# Substitutions in a minibinder against a histidine kinase domain protein

The target is a histidine kinase dimerization/phospho-acceptor domain-containing protein from Gammaproteobacteria.

Target sequence: IAQSALRTQMVNELEHAKVTSETERLRSALLYSVSHDLRSPLDSILGAADTLANSKAEMTEQDQQDLLETLHLEGESLHRSIPTLLDMT

Starting binder: SRAERAVRRVERKADELRRAAASGDAPDASDIVDLLRLIRRDADDLIDDFDDDDDDDDTFEEVIAFIELLIDILRGVLEEFVSAARRRRRRRRR

A model of the two together, with the target as the first chain:
Amino acid sequence: IAQSALRTQMVNELEHAKVTSETERLRSALLYSVSHDLRSPLDSILGAADTLANSKAEMTEQDQQDLLETLHLEGESLHRSIPTLLDMT
Amino acid sequence: SRAERAVRRVERKADELRRAAASGDAPDASDIVDLLRLIRRDADDLIDDFDDDDDDDDTFEEVIAFIELLIDILRGVLEEFVSAARRRRRRRRR
């Protein structure tokens, strides 16, 4: 009986460690998924800003306005992602 | 913590851009690029470090809060940049 109780306690401790490890993996996977989902709008913003900084002489006024609109729209996309992150926590 | 230090780095850069804008020197596109590169580096490092064993005091919740705060900071700076750029273009059309 005492031997059985100790064995049961040891099995419970091992199962708890496995659940904790799986939770840690799920949290890491969620962070990478969030980073991945944010990467597209961040890359678009970076590309538009970089083009505005480095290619001014080759752009029409309309091209510049299109890039500014891209910055505005992708910035709004980032804003919408914030409520999703809060729901995950 | 590591996340708090990263936030302070990004906030310091954003404050520099805001102070320049208040003096009439609105941020230009290269300033936005610099801020974006800082944010991506710090976020990637924090997520990678979270996946590593045991080095840091940052929790999952702290890393999420850091990412949300950096996005808020970036969005605010972007709005200022776009607004200032659009005001300058309208003046030149006269």

Every structure here is a computed model of the two proteins together, so the binding outcomes are predictions, not measurements.

1. What does Leu74→Met/Leu78→Val do to the starting binder, the first template? Prediction: The variant is a poorer predicted binder. In the template, both leucines lie on the third helix, with Leu74 against target Leu78 and binder Leu78 against target Ile45. The variant cannot be placed reliably on the target, so its contacts offer no explanation, and both leucines stay.

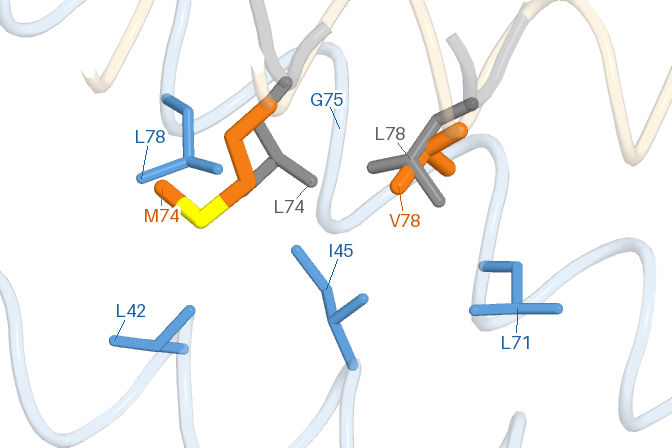
Leu74→Met/Leu78→Val near target Ile45, Leu71 and Leu78, with old side chains gray, new ones orange and target residues blue. Dashes in these pictures mark polar contacts in a single prediction; the description keeps to bonds found in a majority of the models.

2. How does Val63→Leu/Asp72→Asn fare? Prediction: A poorer predicted binder results, and the template stands. On the binder's third helix, Val63 rests against target Leu31 and Asp72 grazes target Ile82. A bulkier leucine might crowd the first site, but the modeled complex is too uncertain to show this.

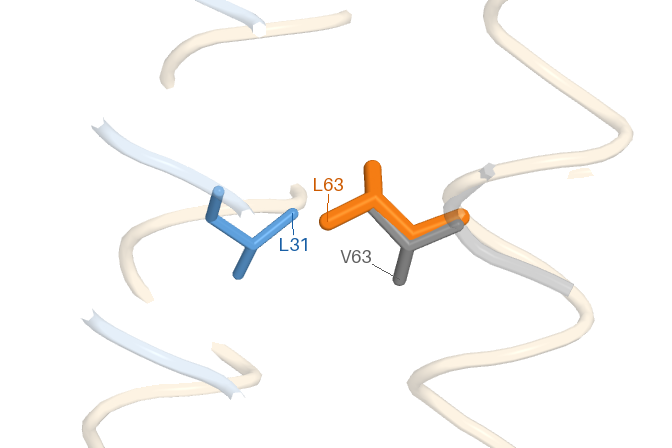
Val63→Leu beside target Leu31.

3. What follows from Phe50→Tyr/Val82→Thr/Arg93→Tyr? Prediction: Predicted binding is about the same, so nothing is adopted. On the binder's second helix, Tyr50 keeps a ring against target Arg27 and Leu31, leaves target Ser28 and hydrogen-bonds to target Glu24. Binder Thr82 still meets target Leu71 and adds Leu68, while binder Tyr93 forfeits a salt bridge to target Glu61. Gains and losses may cancel.

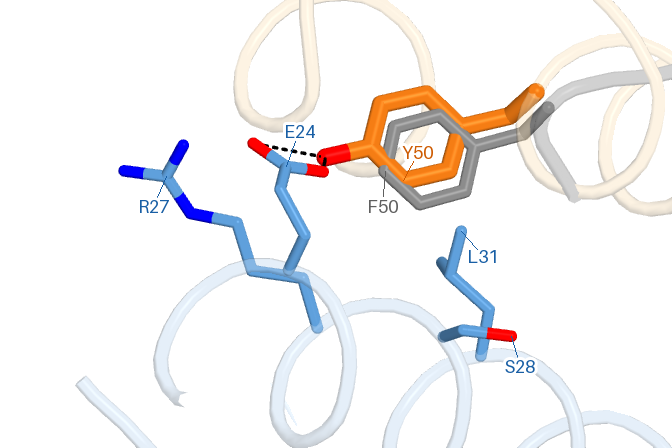
Phe50→Tyr among target Glu24, Arg27, Ser28 and Leu31.

4. What is the effect of Ile32→Leu/Leu38→Phe/Glu79→Arg? Prediction: This is a better predicted binder and becomes the template. Binder Glu79 sits near the likewise negative target Glu76, and arginine turns that pairing into a salt bridge. On the binder's second helix, Leu32 meets target Ala49 as isoleucine does, and position 38 makes no lasting contact. The charge reversal is a plausible contributor, though it is not tested alone.

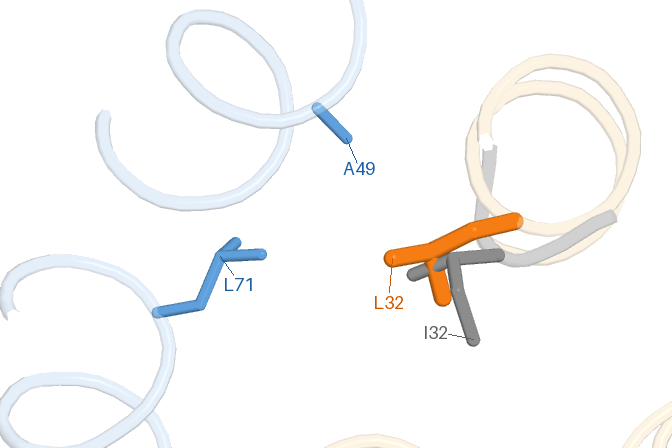
Ile32→Leu near target Ala49 and Leu71.

5. What happens with Arg88→Glu/Arg89→Leu, near the binder's C-terminus? Prediction: The pair gives a better predicted binder and is carried forward. Binder Arg89 holds target Glu61 by a salt bridge and a backbone hydrogen bond, whereas leucine lies along target Glu61, Gln64 and Gln65. The carbon stretches of those polar side chains may suit a nonpolar partner. Binder position 88 has no persistent contact either way.

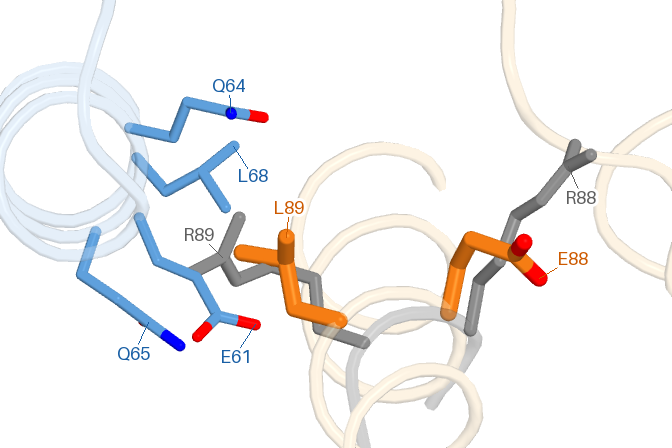
Arg88→Glu/Arg89→Leu with target Glu61, Gln64, Gln65 and Leu68.

6. How does Arg37→Glu/Phe50→Trp compare with the template? Prediction: It is a comparable predicted binder and is not kept. Binder Trp50 preserves ring packing on target Arg27 and Leu31 but not Ser28, and nearby binder residues lose touch with target Tyr32. Binder position 37 only skims target Leu46 with either charge. The larger ring finds no new partner.

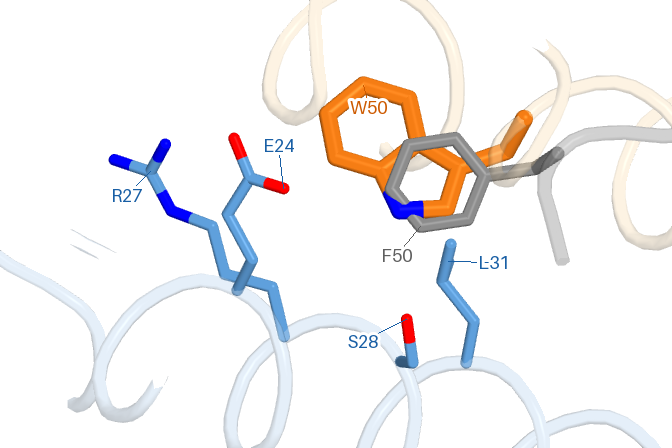
Phe50→Trp among target Glu24, Arg27, Ser28 and Leu31.

7. What comes of Asp72→Ser/Arg75→Ala? Prediction: The variant is a better predicted binder and takes over as template. Binder Arg75 leans on target Leu78 and His79, while alanine only brushes target Gly75 and His79, and binder Ser72 grazes target Ile82. Earlier in the third helix, the binder gains packing on target Met88 and Thr89. Smaller side chains may let this helix settle differently.

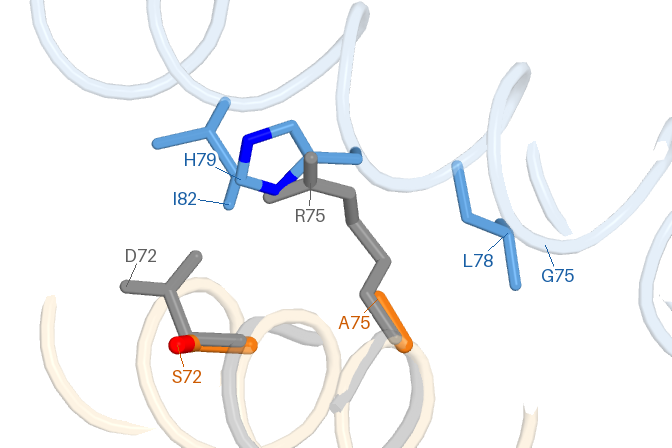
Asp72→Ser/Arg75→Ala facing target Gly75, Leu78, His79 and Ile82.

8. What does Ala43→Ile/Ile64→Met/Ile67→Leu do? Prediction: Predicted binding hardly moves, and the template is retained. Binder Met64 keeps target Leu31 and Thr89 while trading Met88 for Leu85. Binder Leu67 has a looser hold on target Val34 than isoleucine has, and binder Ile43 just reaches target Ser35, Leu38 and Leu42. These nonpolar exchanges seem to redistribute packing without improving it.

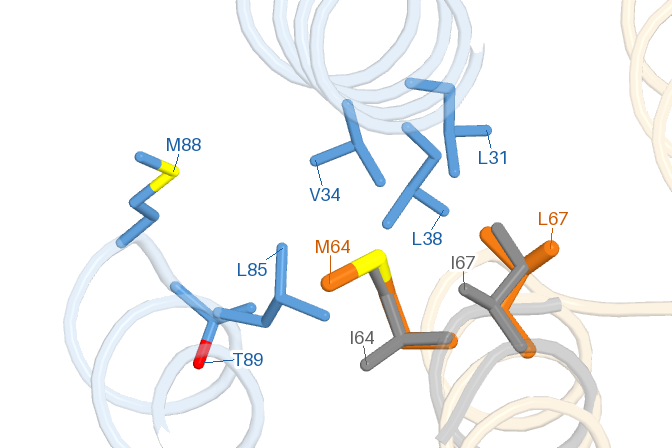
Ile64→Met/Ile67→Leu near target Leu31, Val34, Leu85, Met88 and Thr89.

9. How does Asp51→Phe/Ile71→Val turn out? Prediction: It makes a poorer predicted binder and is dropped. Binder Asp51 hydrogen-bonds to target Ser28, a bond phenylalanine cannot supply even though it covers target Ser28, Leu31 and Tyr32. Binder Val71 still reaches target Leu38, Leu78 and Ile82, but with less bulk. Either the missing bond or thinner packing could be responsible.

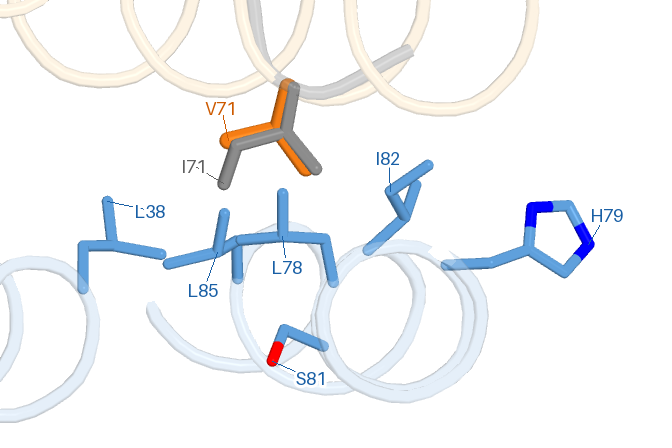
Ile71→Val near target Leu38, Leu78 and Ile82.

10. What results from Leu36→Val/Phe50→Tyr? Prediction: A better predicted binder emerges, and both substitutions enter the template. Binder Tyr50 again exchanges contact with target Ser28 for a hydrogen bond to target Glu24, a natural partner for its hydroxyl. Binder Val36 keeps target Leu46 but releases Ile45, and binder Leu32 now reaches target Leu71. Tyrosine also appears in variant 3 without a net gain, so the accompanying substitutions seem to matter.

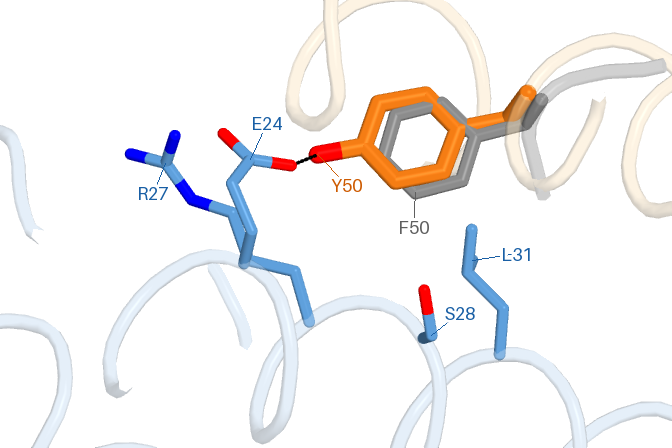
Phe50→Tyr beside target Glu24, Arg27, Ser28 and Leu31.

11. What is the outcome of Val82→Ala/Arg92→Leu? Prediction: The variant is a poorer predicted binder and is set aside. Binder Val82 sits against target Leu71 and His72, whereas alanine merely grazes target Leu68. Binder Leu92 removes a positive charge near target Lys56 but finds no stable contact. The lost packing probably outweighs any relief from repulsion.

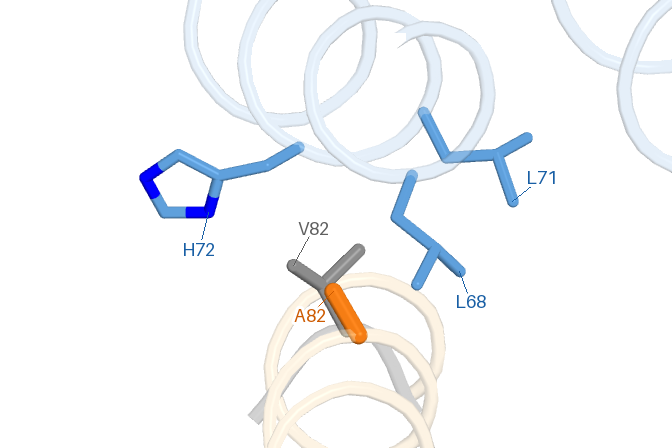
Val82→Ala facing target Leu68, Leu71 and His72.

12. How does Arg92→His/Arg93→Lys fare? Prediction: It is neither a better nor a poorer predicted binder, so the template stays. Binder His92 ends the like-charge approach to target Lys56, while binder Lys93 gives up arginine's salt bridge and scarcely reaches target Glu61. The effects may offset each other, or this end of the helix may matter little.

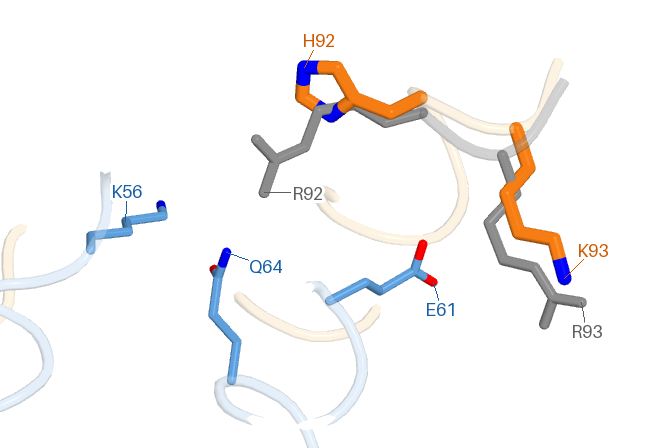
Arg92→His/Arg93→Lys near target Lys56, Glu61 and Gln64.

13. What happens with Ile47→His/Glu61→Tyr? Prediction: The result is a far poorer predicted binder, and neither substitution is kept. Binder Ile47 fits against target Leu31 and Ser35, and the more polar histidine shifts to target Leu31 and Tyr32. Binder Tyr61 stays on target Thr89 but loses glutamate's salt bridge to target Arg27, which pairs with binder Asp57 instead. Polarity beside a leucine and the displaced bridge may both be costly.

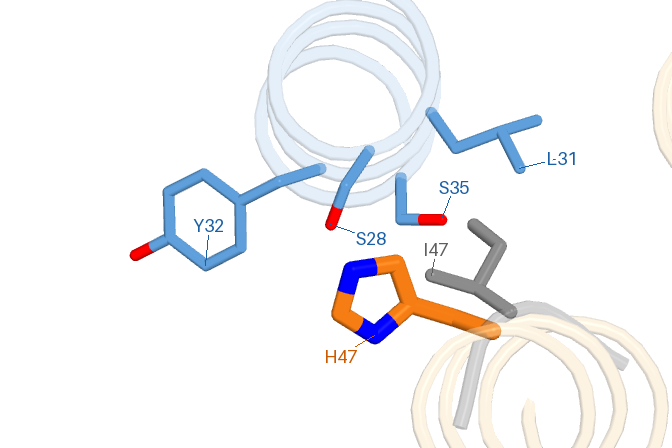
Ile47→His among target Ser28, Leu31, Tyr32 and Ser35.

14. What follows from Arg37→Pro/Ile64→Val? Prediction: This is a poorer predicted binder, leaving the template unchanged. Binder Ile64 spans target Leu31, Met88 and Thr89, while the shorter valine meets only target Leu85. Binder position 37 remains marginal to the interface, but proline lacks the backbone hydrogen a helix uses and may distort the second helix. The two effects cannot be separated here.

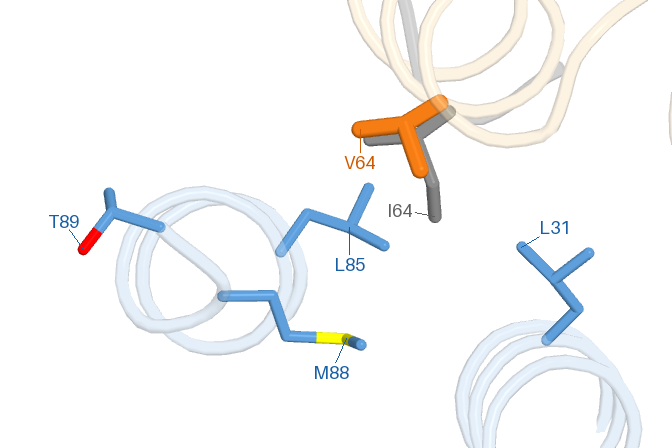
Ile64→Val with target Leu31, Leu85, Met88 and Thr89.

15. How does Ala75→Arg/Phe81→Tyr compare? Prediction: It yields a poorer predicted binder and is not adopted. Binder Ala75 simply rests on target His79, and arginine adds a hydrogen bond there, a salt bridge to target Glu76 and packing on target Leu78. Yet contacts with target Met88 and Thr89 gained in variant 7 disappear, suggesting that bulk here shifts the helix. Binder Tyr81 keeps phenylalanine's partners, target Leu68 and Leu71, though its hydroxyl may suit them less.

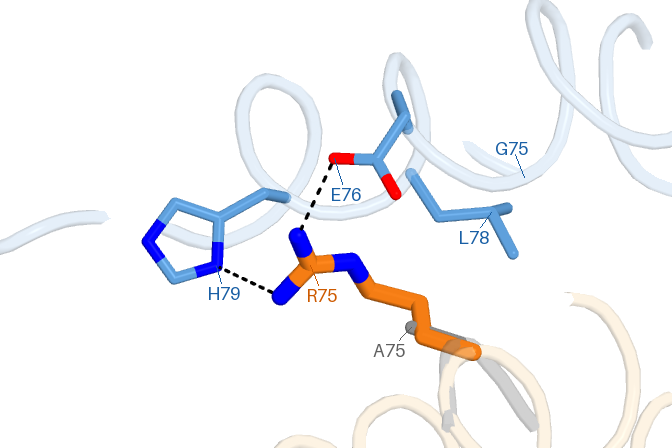
Ala75→Arg facing target Gly75, Glu76, Leu78 and His79.

16. What does Leu32→Ile/Leu78→His do? Prediction: The variant is a much poorer predicted binder and is discarded. Binder Leu78 nestles against target Ile45 and Leu71. Histidine keeps both and bonds to the latter's backbone, but burying a polar ring there probably costs more than the bond returns. Binder Ile32, which retains target Ala49 and loses target Leu71, may add to the decline.

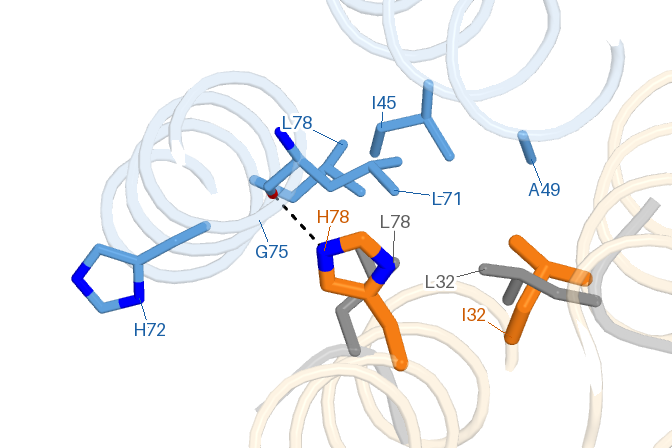
Leu32→Ile/Leu78→His near target Ile45, Ala49 and Leu71.

17. What comes of Ser23→Ala/Ile71→Ala? Prediction: A poorer predicted binder results, so the template holds. Binder Ile71 presses on target Leu38 and Leu78, while alanine only skims target Leu78 and Ile82. Position 23, on the binder's first helix, has no sustained target contact before or after, which makes lost nonpolar packing the likelier cause.

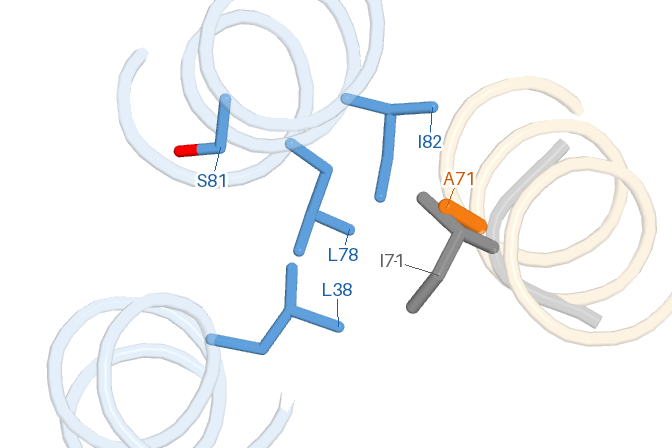
Ile71→Ala with target Leu38, Leu78, Ser81 and Ile82.

18. What is the effect of Phe60→Lys/Ala85→Arg? Prediction: It is a far poorer predicted binder and is not retained. Binder Phe60 covers target Arg27 and Leu31, whereas lysine hydrogen-bonds to target Ser28. Binder Asp44, Tyr50 and Asp51 also lose their hydrogen bonds to the target. Binder Arg85 meets target Leu68 as alanine does, so the damage more plausibly comes from replacing the ring with a charge.

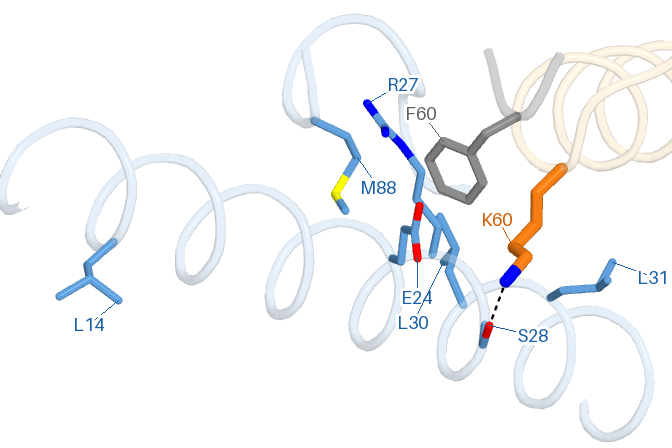
Phe60→Lys near target Glu24, Arg27, Ser28 and Leu31.

The best design overall is variant 10, a far better predicted binder than the start, with a confidently modeled interface. It carries Ile32→Leu/Leu36→Val/Leu38→Phe/Phe50→Tyr/Asp72→Ser/Arg75→Ala/Glu79→Arg/Arg88→Glu/Arg89→Leu.

Final binder: SRAERAVRRVERKADELRRAAASGDAPDASDLVDLVRFIRRDADDLIDDYDDDDDDDDTFEEVIAFIELLISILAGVLREFVSAARRELRRRRR

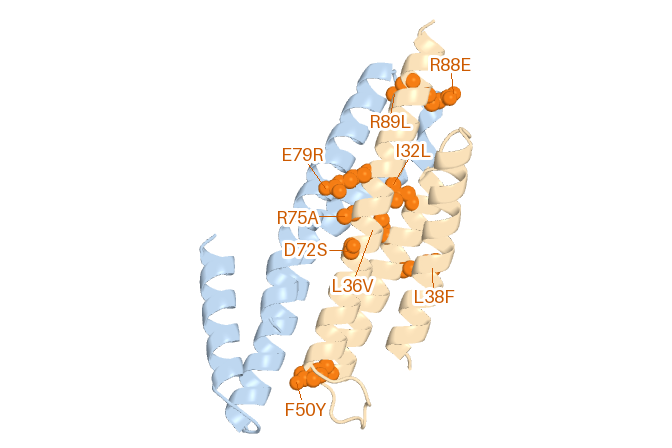
The whole final complex, with the target pale blue, the binder pale orange and side chains that differ from the start as orange spheres.

What does this target want from a binder? The predictions favor a nonpolar face across the binder's second and third helices, though each preference is inferred from combined substitutions. Binder Ile47, Phe60, Val63 and Ile64 gather around target Leu31. Binder Ile71 and Leu74 cover target Leu78, and binder Leu32, Leu78, Phe81 and Val82 surround target Leu71.

Around that face, the predictions favor matched polar partners: binder Tyr50 with target Glu24, binder Asp51 with target Ser28, binder Glu61 with target Arg27, and binder Arg79 with target Glu76. They also lean toward small side chains at binder positions 72 and 75 and leucine at 89. They disfavor polar or charged replacements at binder positions 47, 60 and 78, shorter side chains at 64, 71 and 82, and proline within the second helix.